Nanobody design against a Carboxydocella nucleotidyltransferase domain

The target was a nucleotidyltransferase domain-containing protein from Carboxydocella, and the sequence used may represent just one domain of it.

Target sequence: MCYNKIKQLNQKAVIKMNEDVIQEMVNAIRTKFNPEQIIVFGSWARGEANEDSDIDFLVIMPDEIPNKRFLQIEIRKALRGFAIPKDVVVLSKNEISKYKNINGLVYKNALEEGRVYYGR

The binder was a nanobody, and both chains are numbered sequentially, without an antibody numbering scheme.

Starting nanobody: EVQLAESGGGLVEPGGSLRLSCAASGRGSKVYTMGWGRQAPGKQRELVATINIRGYTYYVDSVKGRFTISRDNAKNTVYLQMNSLKPEDTAVYYCNALSLDEDGVLHNSWGQGTQVTVSS

Folding the sequences together gives this model.
């Protein structure tokens, strides 16, 4: 088996394994925090991910978030058992209107490229 | 928020095919992700497939290889081609859309549903 064929097979196996882990991480977030939606964005959503890539989560809450930084920490704690690098961004569905500058642009890009893994 | 109009449900034999469609309408709203959920009798609604504005898709494992989601961004219309249907696919299928209104408020909208019945 030539090197290029072995490399392609290994990449598919890594991608499949990471997709399964992403679904488990999504389940951990939804069952504990009951969000409105969970979106995967960034390199994983664009199909550009490798085994060193972070999984970028956008977690959309149905209601205003009293302490966003605390919630992001609690979600990251719930994900500590997963060995894949991850990053978590949390917002309420009304917060996008507050961020008409660069932050608003980042959220809109995440909505455009993101894949919705959970929505209720 | 957007209004969602589903069509294409019906009665089909196992192994058959159906194509669902759903148009989103609403002045001033931008539709980012569209998708389909389904609810079987006595069960919670589950997300089945989604497609973002760039055409990136997500499918639950139970439908991969059998269902294909697609969209026409110009018409804000999403389609679900359902092949190799099984009795387990019997459910009310709901169109879903994630959109921003003119005020930057994020809406997660669900349609009225269309019945799909797979039975001999």
């Amino acid at each position: 088996m030539c090197y290029n064929k072995i490399k392609q097979l290994n990449q598919k196996a890594v991608i499949k394994m990471n997709e399964d882990v992403i679904q488990e991480m999504v389940n951990a977030i939804r069952t504990k925090f009951n969000p409105e939606q969970i979106i995967v964005f960034g390199s994983w959503a664009r199909g550009e991910a490798n085994e060193d890539s972070d999984i970028d989560f956008l977690v959309i809450m149905p209601d205003e978030i009293p302490n966003k930084r605390f919630l992001q920490i609690e979600i990251r704690k719930a994900l500590r058992g997963f060995a894949i690098p991850k990053d978590v961004v949390v917002l309420s569905k009304n917060e996008i209107s507050k961020y008409k500058n660069i932050n608003g642009l980042v959220y809109k890009n995440a909505l455009e490229e993101g894949r919705v893994y959970y929505g209720r | 928020e957007v209004q969602l109009a589903e069509s294409g449900g019906g009665l089909v034999e196992p192994g058959g095919s159906l194509r669902l469609s759903c148009a989103a309408s609403g002045r001033g709203s931008k539709v980012y992700t569209m998708g389909w959920g389904r609810q079987a009798p006595g069960k919670q609604r589950e997300l089945v497939a989604t497609i973002n504005i760039r055409g990136y898709t997500y499918y639950v494992d139970s439908v991969k290889g059998r269902f294909t989601i697609s969209r026409d961004n110009a018409k804000n219309t999403v389609y679900l081609q359902m092949n190799s249907l099984k009795p387990e696919d019997t459910a009310v299928y709901y169109c879903n859309a994630l959109s921003l209104d003119e005020d930057g408020v994020l809406h997660n909208s669900w349609g009225q549903g269309t019945q799909v019945t797979v039975s001999s």

The site centred on the target's C-terminal end, where a helix carrying K108, L111, E112 and E113 led through G114 into a strand bearing R115, V116 and Y117. The nanobody's CDR1 and CDR2 covered this stretch, while CDR3 reached across to target E36, Q37, I60, K93 and I96. All structures and binding changes described here were computational predictions, not experimental observations.

1. The first trial was N108K, and the prediction was far weaker binding than the starting design. In CDR3, the asparagine had hydrogen-bonded to target E36, Q37 and the backbone of R120. With lysine, the nanobody could not be placed reliably. A short amide can both donate and accept hydrogen bonds, which probably suited this spot better than a long, charged donor. The starting nanobody remained the working design.

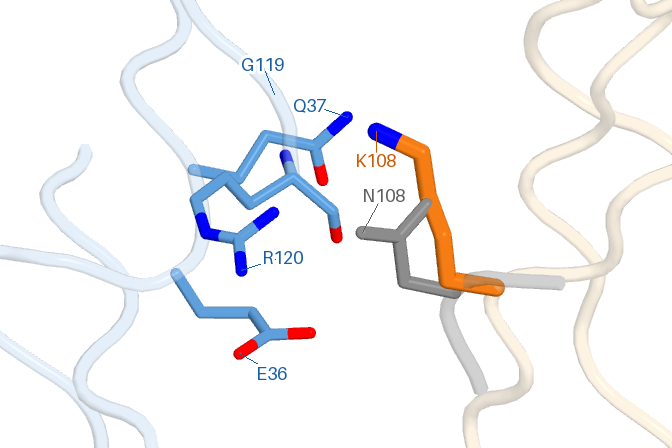
N108K beside target E36, Q37 and R120, with the old side chain gray, the new one orange and target residues blue, as in all close-ups. Only one of the repeated predictions is pictured each time, with dashes for its possible hydrogen bonds; the text follows the consensus of the predictions, so the two can differ.

2. Following N52Y+Y58G in CDR2, predicted affinity fell sharply relative to the working design. Binder N52 had hydrogen-bonded to the target backbone at E112, E113 and G114, and binder Y58 had bonded to target Q23 while lying against Y117. No convincing complex emerged. Crowding at the helix end and loss of the side chain at 58 were both plausible causes, and neither replacement was kept.

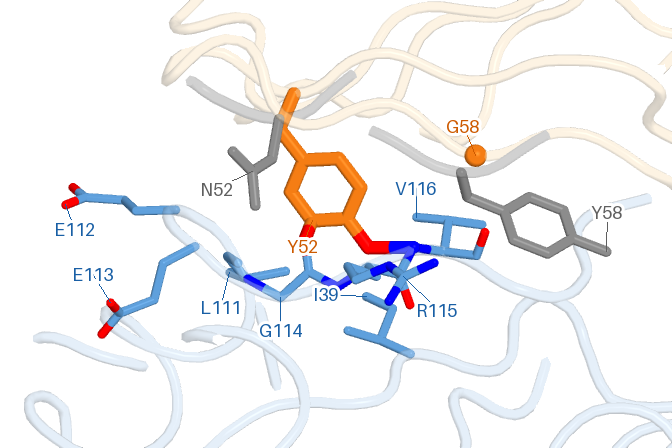
N52Y+Y58G, shown with target residues including E112, E113, G114 and R115.

3. Y56W+T57A came out better in predicted binding. In CDR2, the tyrosine had rested on target A45 and R115, whereas tryptophan met A45, R46 and E113. Binder position 57 only grazed target R115 before and after, and binder K30 lost its salt bridge to target E112. The broader indole ring may have covered these side chains more effectively, although the replacements were not tested separately. Both entered the working design.

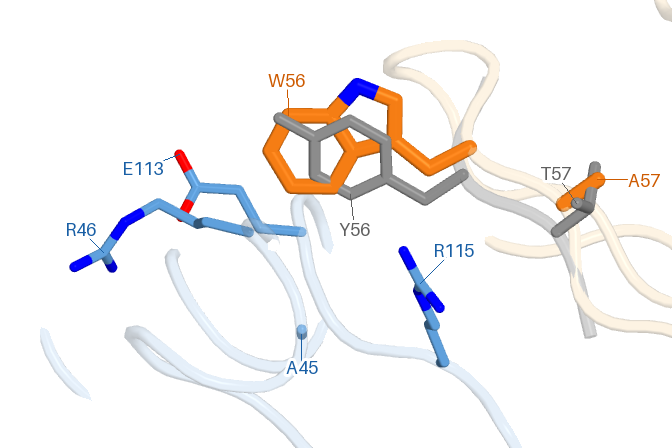
Y56W+T57A near target A45, R46, E113 and R115.

4. Next came R54A, which was predicted to hurt binding badly. This CDR2 arginine had leaned on target E113 and formed a salt bridge with it, and the alanine variant had no dependable pose. A methyl group was presumably too small to reach the helix, but the trial removed bulk and charge together and could not distinguish them. Arginine stayed.

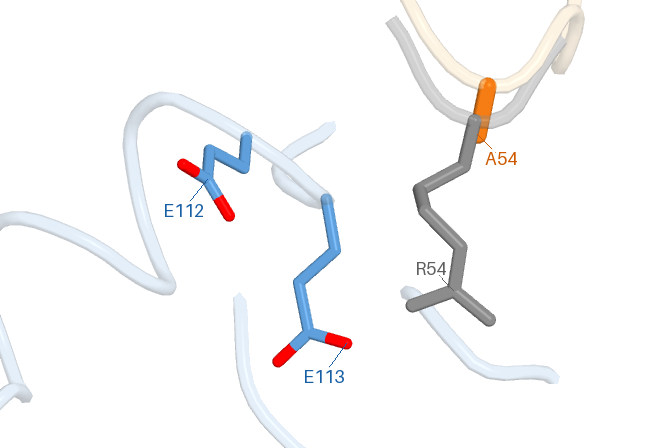
R54A opposite target E112 and E113.

5. With T33I+Y58Q, the nanobody was predicted to grip the target better. Isoleucine in CDR1 kept threonine's contact with target V116, offering it a more hydrophobic partner. Glutamine at 58 still lay against target Y117 but lacked the tyrosine's hydrogen bond to Q23. Elsewhere, binder W56 gained contact with target R115, while binder L47 and L100 lost target Y118 and I96, respectively. These mixed changes did not clearly explain the gain. Both replacements were carried forward.

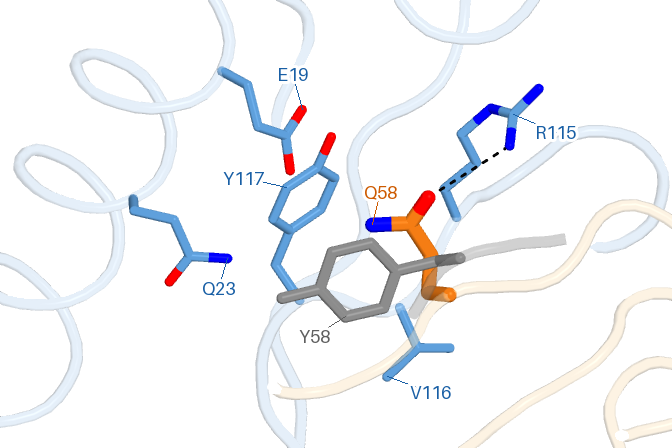
Y58Q among target E19, Q23, R115 and Y117.

6. For predicted binding, T50I+Q58H was very harmful. Binder T50 and Q58 had sat against the neighbouring target strand residues V116 and Y117, and the variant could not be positioned with confidence. The larger isoleucine or the stiffer histidine may have disturbed the fit of CDR2 along that strand. The pair was discarded.

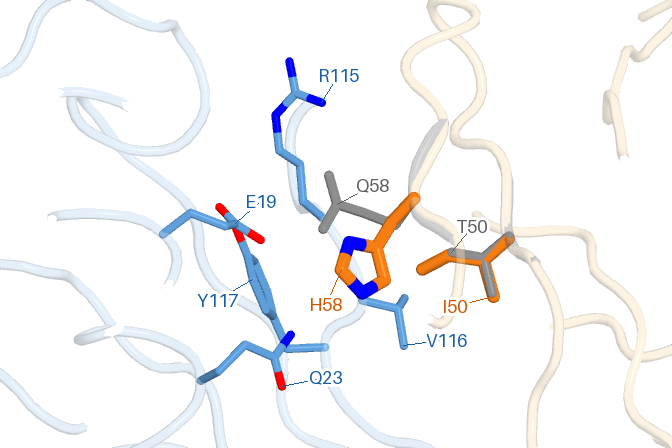
T50I+Q58H laid onto the earlier design's pose, near target E19, Q23, V116 and Y117.

7. For G104D, the predicted call was stronger binding. The CDR3 glycine had only brushed target S97 and Y99. Aspartate settled against target I96 and S97, made a backbone-to-backbone hydrogen bond with S97, and formed a salt bridge with target K108. Binder L100 also regained target I96, and binder V105 reached K93. Pairing an acid with the lysine seemed to anchor this part of the loop, and D104 joined the working design.

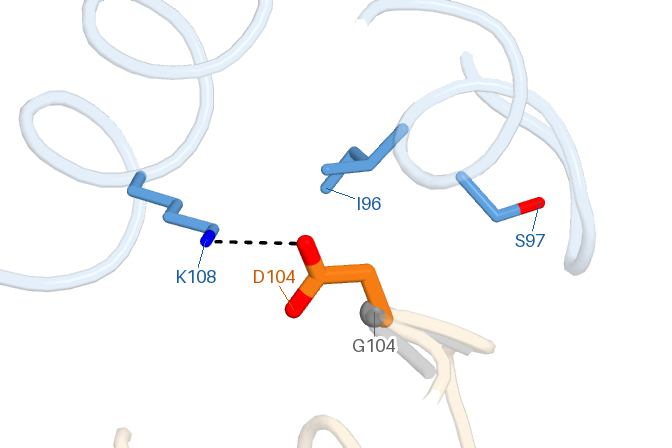
G104D with target I96, S97 and K108.

8. Measured against the working design in the model, affinity after Y32D+N52K dropped steeply. Binder Y32 had covered target K108, L111 and E112, and binder N52 had held the backbone at the end of that helix. No credible pose remained. Aspartate removed an aromatic surface and risked repulsion from E112, while lysine probably could not reproduce asparagine's hydrogen bonds. Either could have been responsible, and both were dropped.

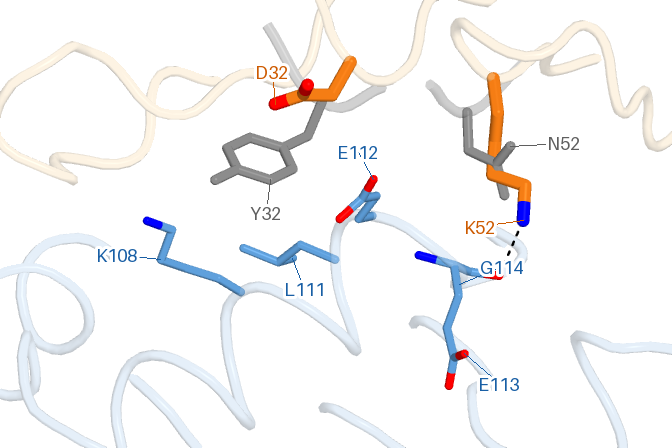
Y32D+N52K by target K108, L111, E112, E113 and G114.

9. L100I+V105I in CDR3 came out about equivalent in predicted binding. Isoleucine at 100 touched the same target residues as leucine had: I96, K108 and L111. At 105, the contact with target K93 extended to N94. These conservative replacements apparently preserved the fit without adding much, so the working design stood.

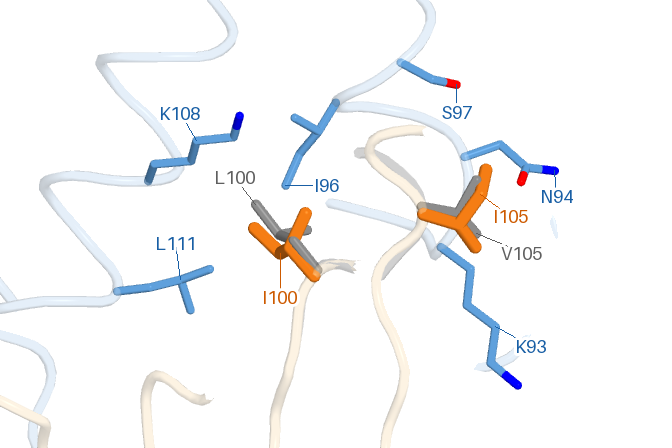
L100I+V105I alongside target K93, N94, I96, K108 and L111.

10. Then came W56Y+D104G, predicted to hurt binding considerably. Tyrosine retained only target R115, giving up A45, R46 and E113. Glycine lost the salt bridge to target K108 and the backbone bond to S97. Binder Q58 picked up target R115, but binder L98 and V105 lost target I60 and K93, respectively. The result fitted the earlier gains at these positions, though the share due to each reversal was unknown. W56 and D104 were retained.

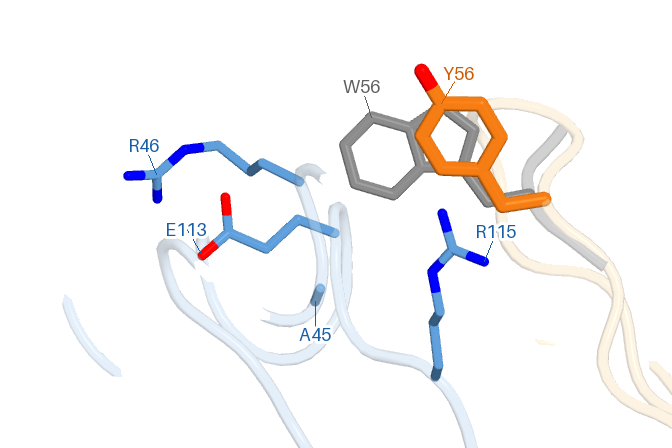
W56Y near target A45, R46, E113 and R115.

11. With D103T+V105I, the modelled grip was about the same. Binder position 103 scarcely reached target S97 as either residue, suggesting that this CDR3 acid, unlike its neighbour at 104, contributed little. Position 105 shifted from target K93 to N94, and binder L98 lost contact with target I60. Neither replacement was adopted.

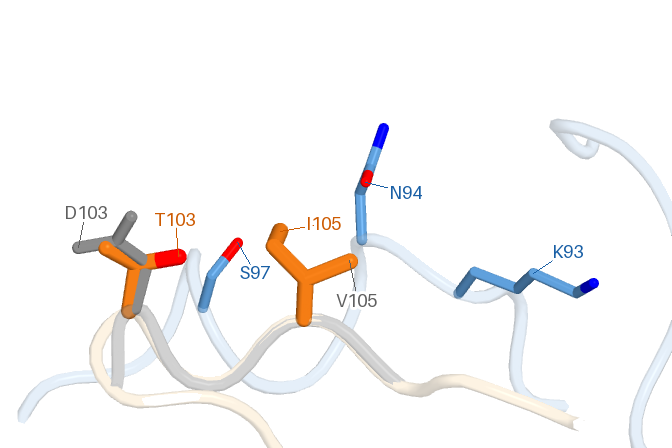
D103T+V105I next to target K93, N94 and S97.

12. For predicted binding, R54H was essentially inconsequential. By this stage the arginine touched, and formed salt bridges with, both target E112 and E113. Histidine made neither bridge but still rested on E113, while binder N52 lost its packing against that residue. Taken with R54A, this suggested that a sizeable side chain reaching the helix mattered more than the salt bridges. The working design kept arginine.

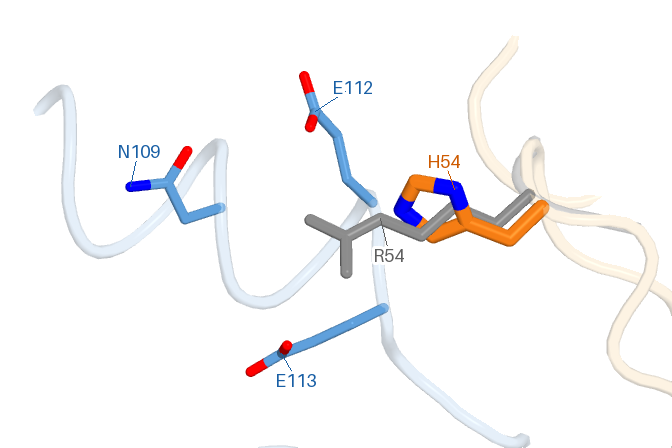
R54H facing target N109, E112 and E113.

13. V105I was tried alone, and the prediction was no real change in binding. Isoleucine traded valine's contact with target K93 for one with N94, apparently an even exchange. This implied that L100I and D103T, its earlier partners, had also been close to neutral. Valine stayed.

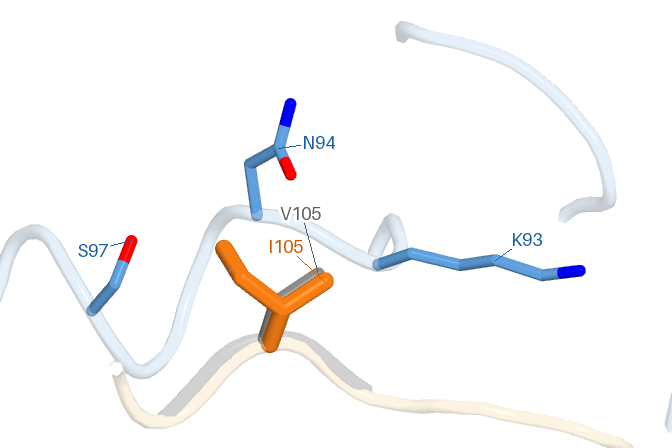
V105I by target K93, N94 and S97.

14. Following I33Q, predicted affinity was maintained. Glutamine preserved the contact with target V116 and added hydrogen bonds to the target backbone at L111 and G114. Those bonds may only have offset the cost of burying a polar group, but the position evidently did not require a purely hydrophobic residue. Isoleucine was kept.

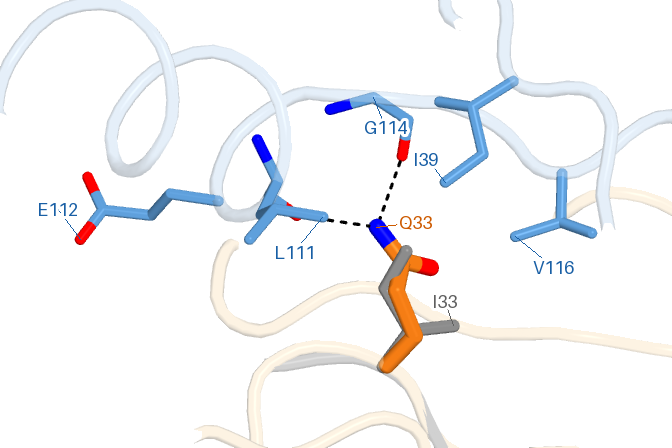
I33Q beside target L111, G114 and V116.

15. T50Y+N108L came out worse in predicted binding. Tyrosine still met target V116, and leucine touched target E36, Q37 and K93, but all of the asparagine's hydrogen bonds disappeared. The binder's framework gained contacts along the target's tail, from Y117 to R120, while CDR3 lost others with target Q37 and I96. The missing hydrogen bonds were a likely cause, consistent with N108K, though the bulky tyrosine could also have shifted the fit. The pair was not kept.

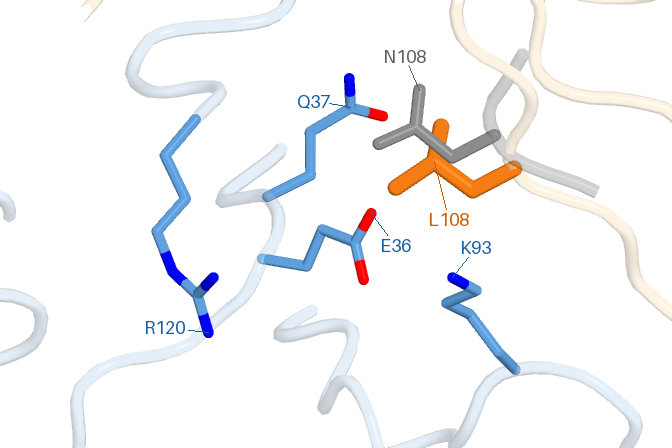
N108L with target E36, Q37, K93 and R120.

16. A57V+L98F was predicted to hurt binding severely. Valine kept the backbone hydrogen bond that binder A57 now made with target R115. Phenylalanine in CDR3 retained leucine's contacts with target Q37 and I60 and added L111. However, binder N108 lost its hydrogen bond to target Q37, and binder V105 lost target K93. The ring may have nudged CDR3 out of place, but valine could not be excluded, and the contacts hardly explained so large a drop. Both were set aside.

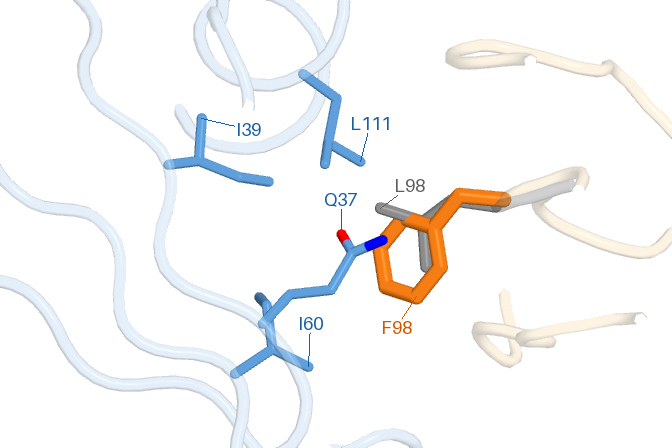
L98F among target Q37, I39, I60 and L111.

The best design overall was the one reached in trial 7, carrying T33I+Y56W+T57A+Y58Q+G104D. It was predicted to bind far better than the start, with a confidently modelled interface.

Final nanobody: EVQLAESGGGLVEPGGSLRLSCAASGRGSKVYIMGWGRQAPGKQRELVATINIRGWAQYVDSVKGRFTISRDNAKNTVYLQMNSLKPEDTAVYYCNALSLDEDDVLHNSWGQGTQVTVSS

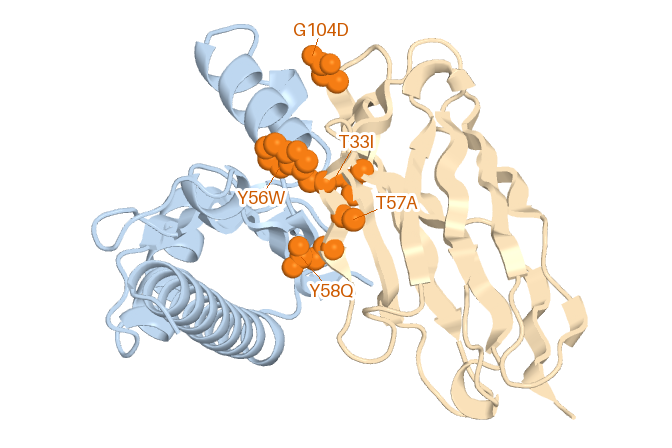
The whole final complex, with the target pale blue, the binder pale orange and side chains that differ from the start as orange spheres.

For this target, the predictions favored holding the C-terminal helix and strand with CDR1 and CDR2 while anchoring CDR3 alongside. The clearest individual preferences were an aspartate at binder 104 to meet target K108, asparagine at binder 108 to hydrogen-bond with target E36, Q37 and R120, and a substantial side chain at binder 54, arginine or histidine, against target E113.

Evidence from combined replacements also favored tryptophan at binder 56 over target A45, R46, E113 and R115, asparagine at 52 for the helix-end backbone, tyrosine at 32 over the helix, and glutamine at 58 against target Y117. Binder 33 accepted isoleucine or glutamine next to target V116, and 100, 103 and 105 tolerated modest changes.

The replacements to avoid, by these predictions, were alanine at binder 54, lysine at 108 and a return to glycine at 104. Larger side chains at 50, 52, 57 and 98, and leucine at 108, also warranted caution, although each was tried only as part of a pair. Extra contacts alone did not reliably improve predicted binding, particularly when existing hydrogen bonds were lost.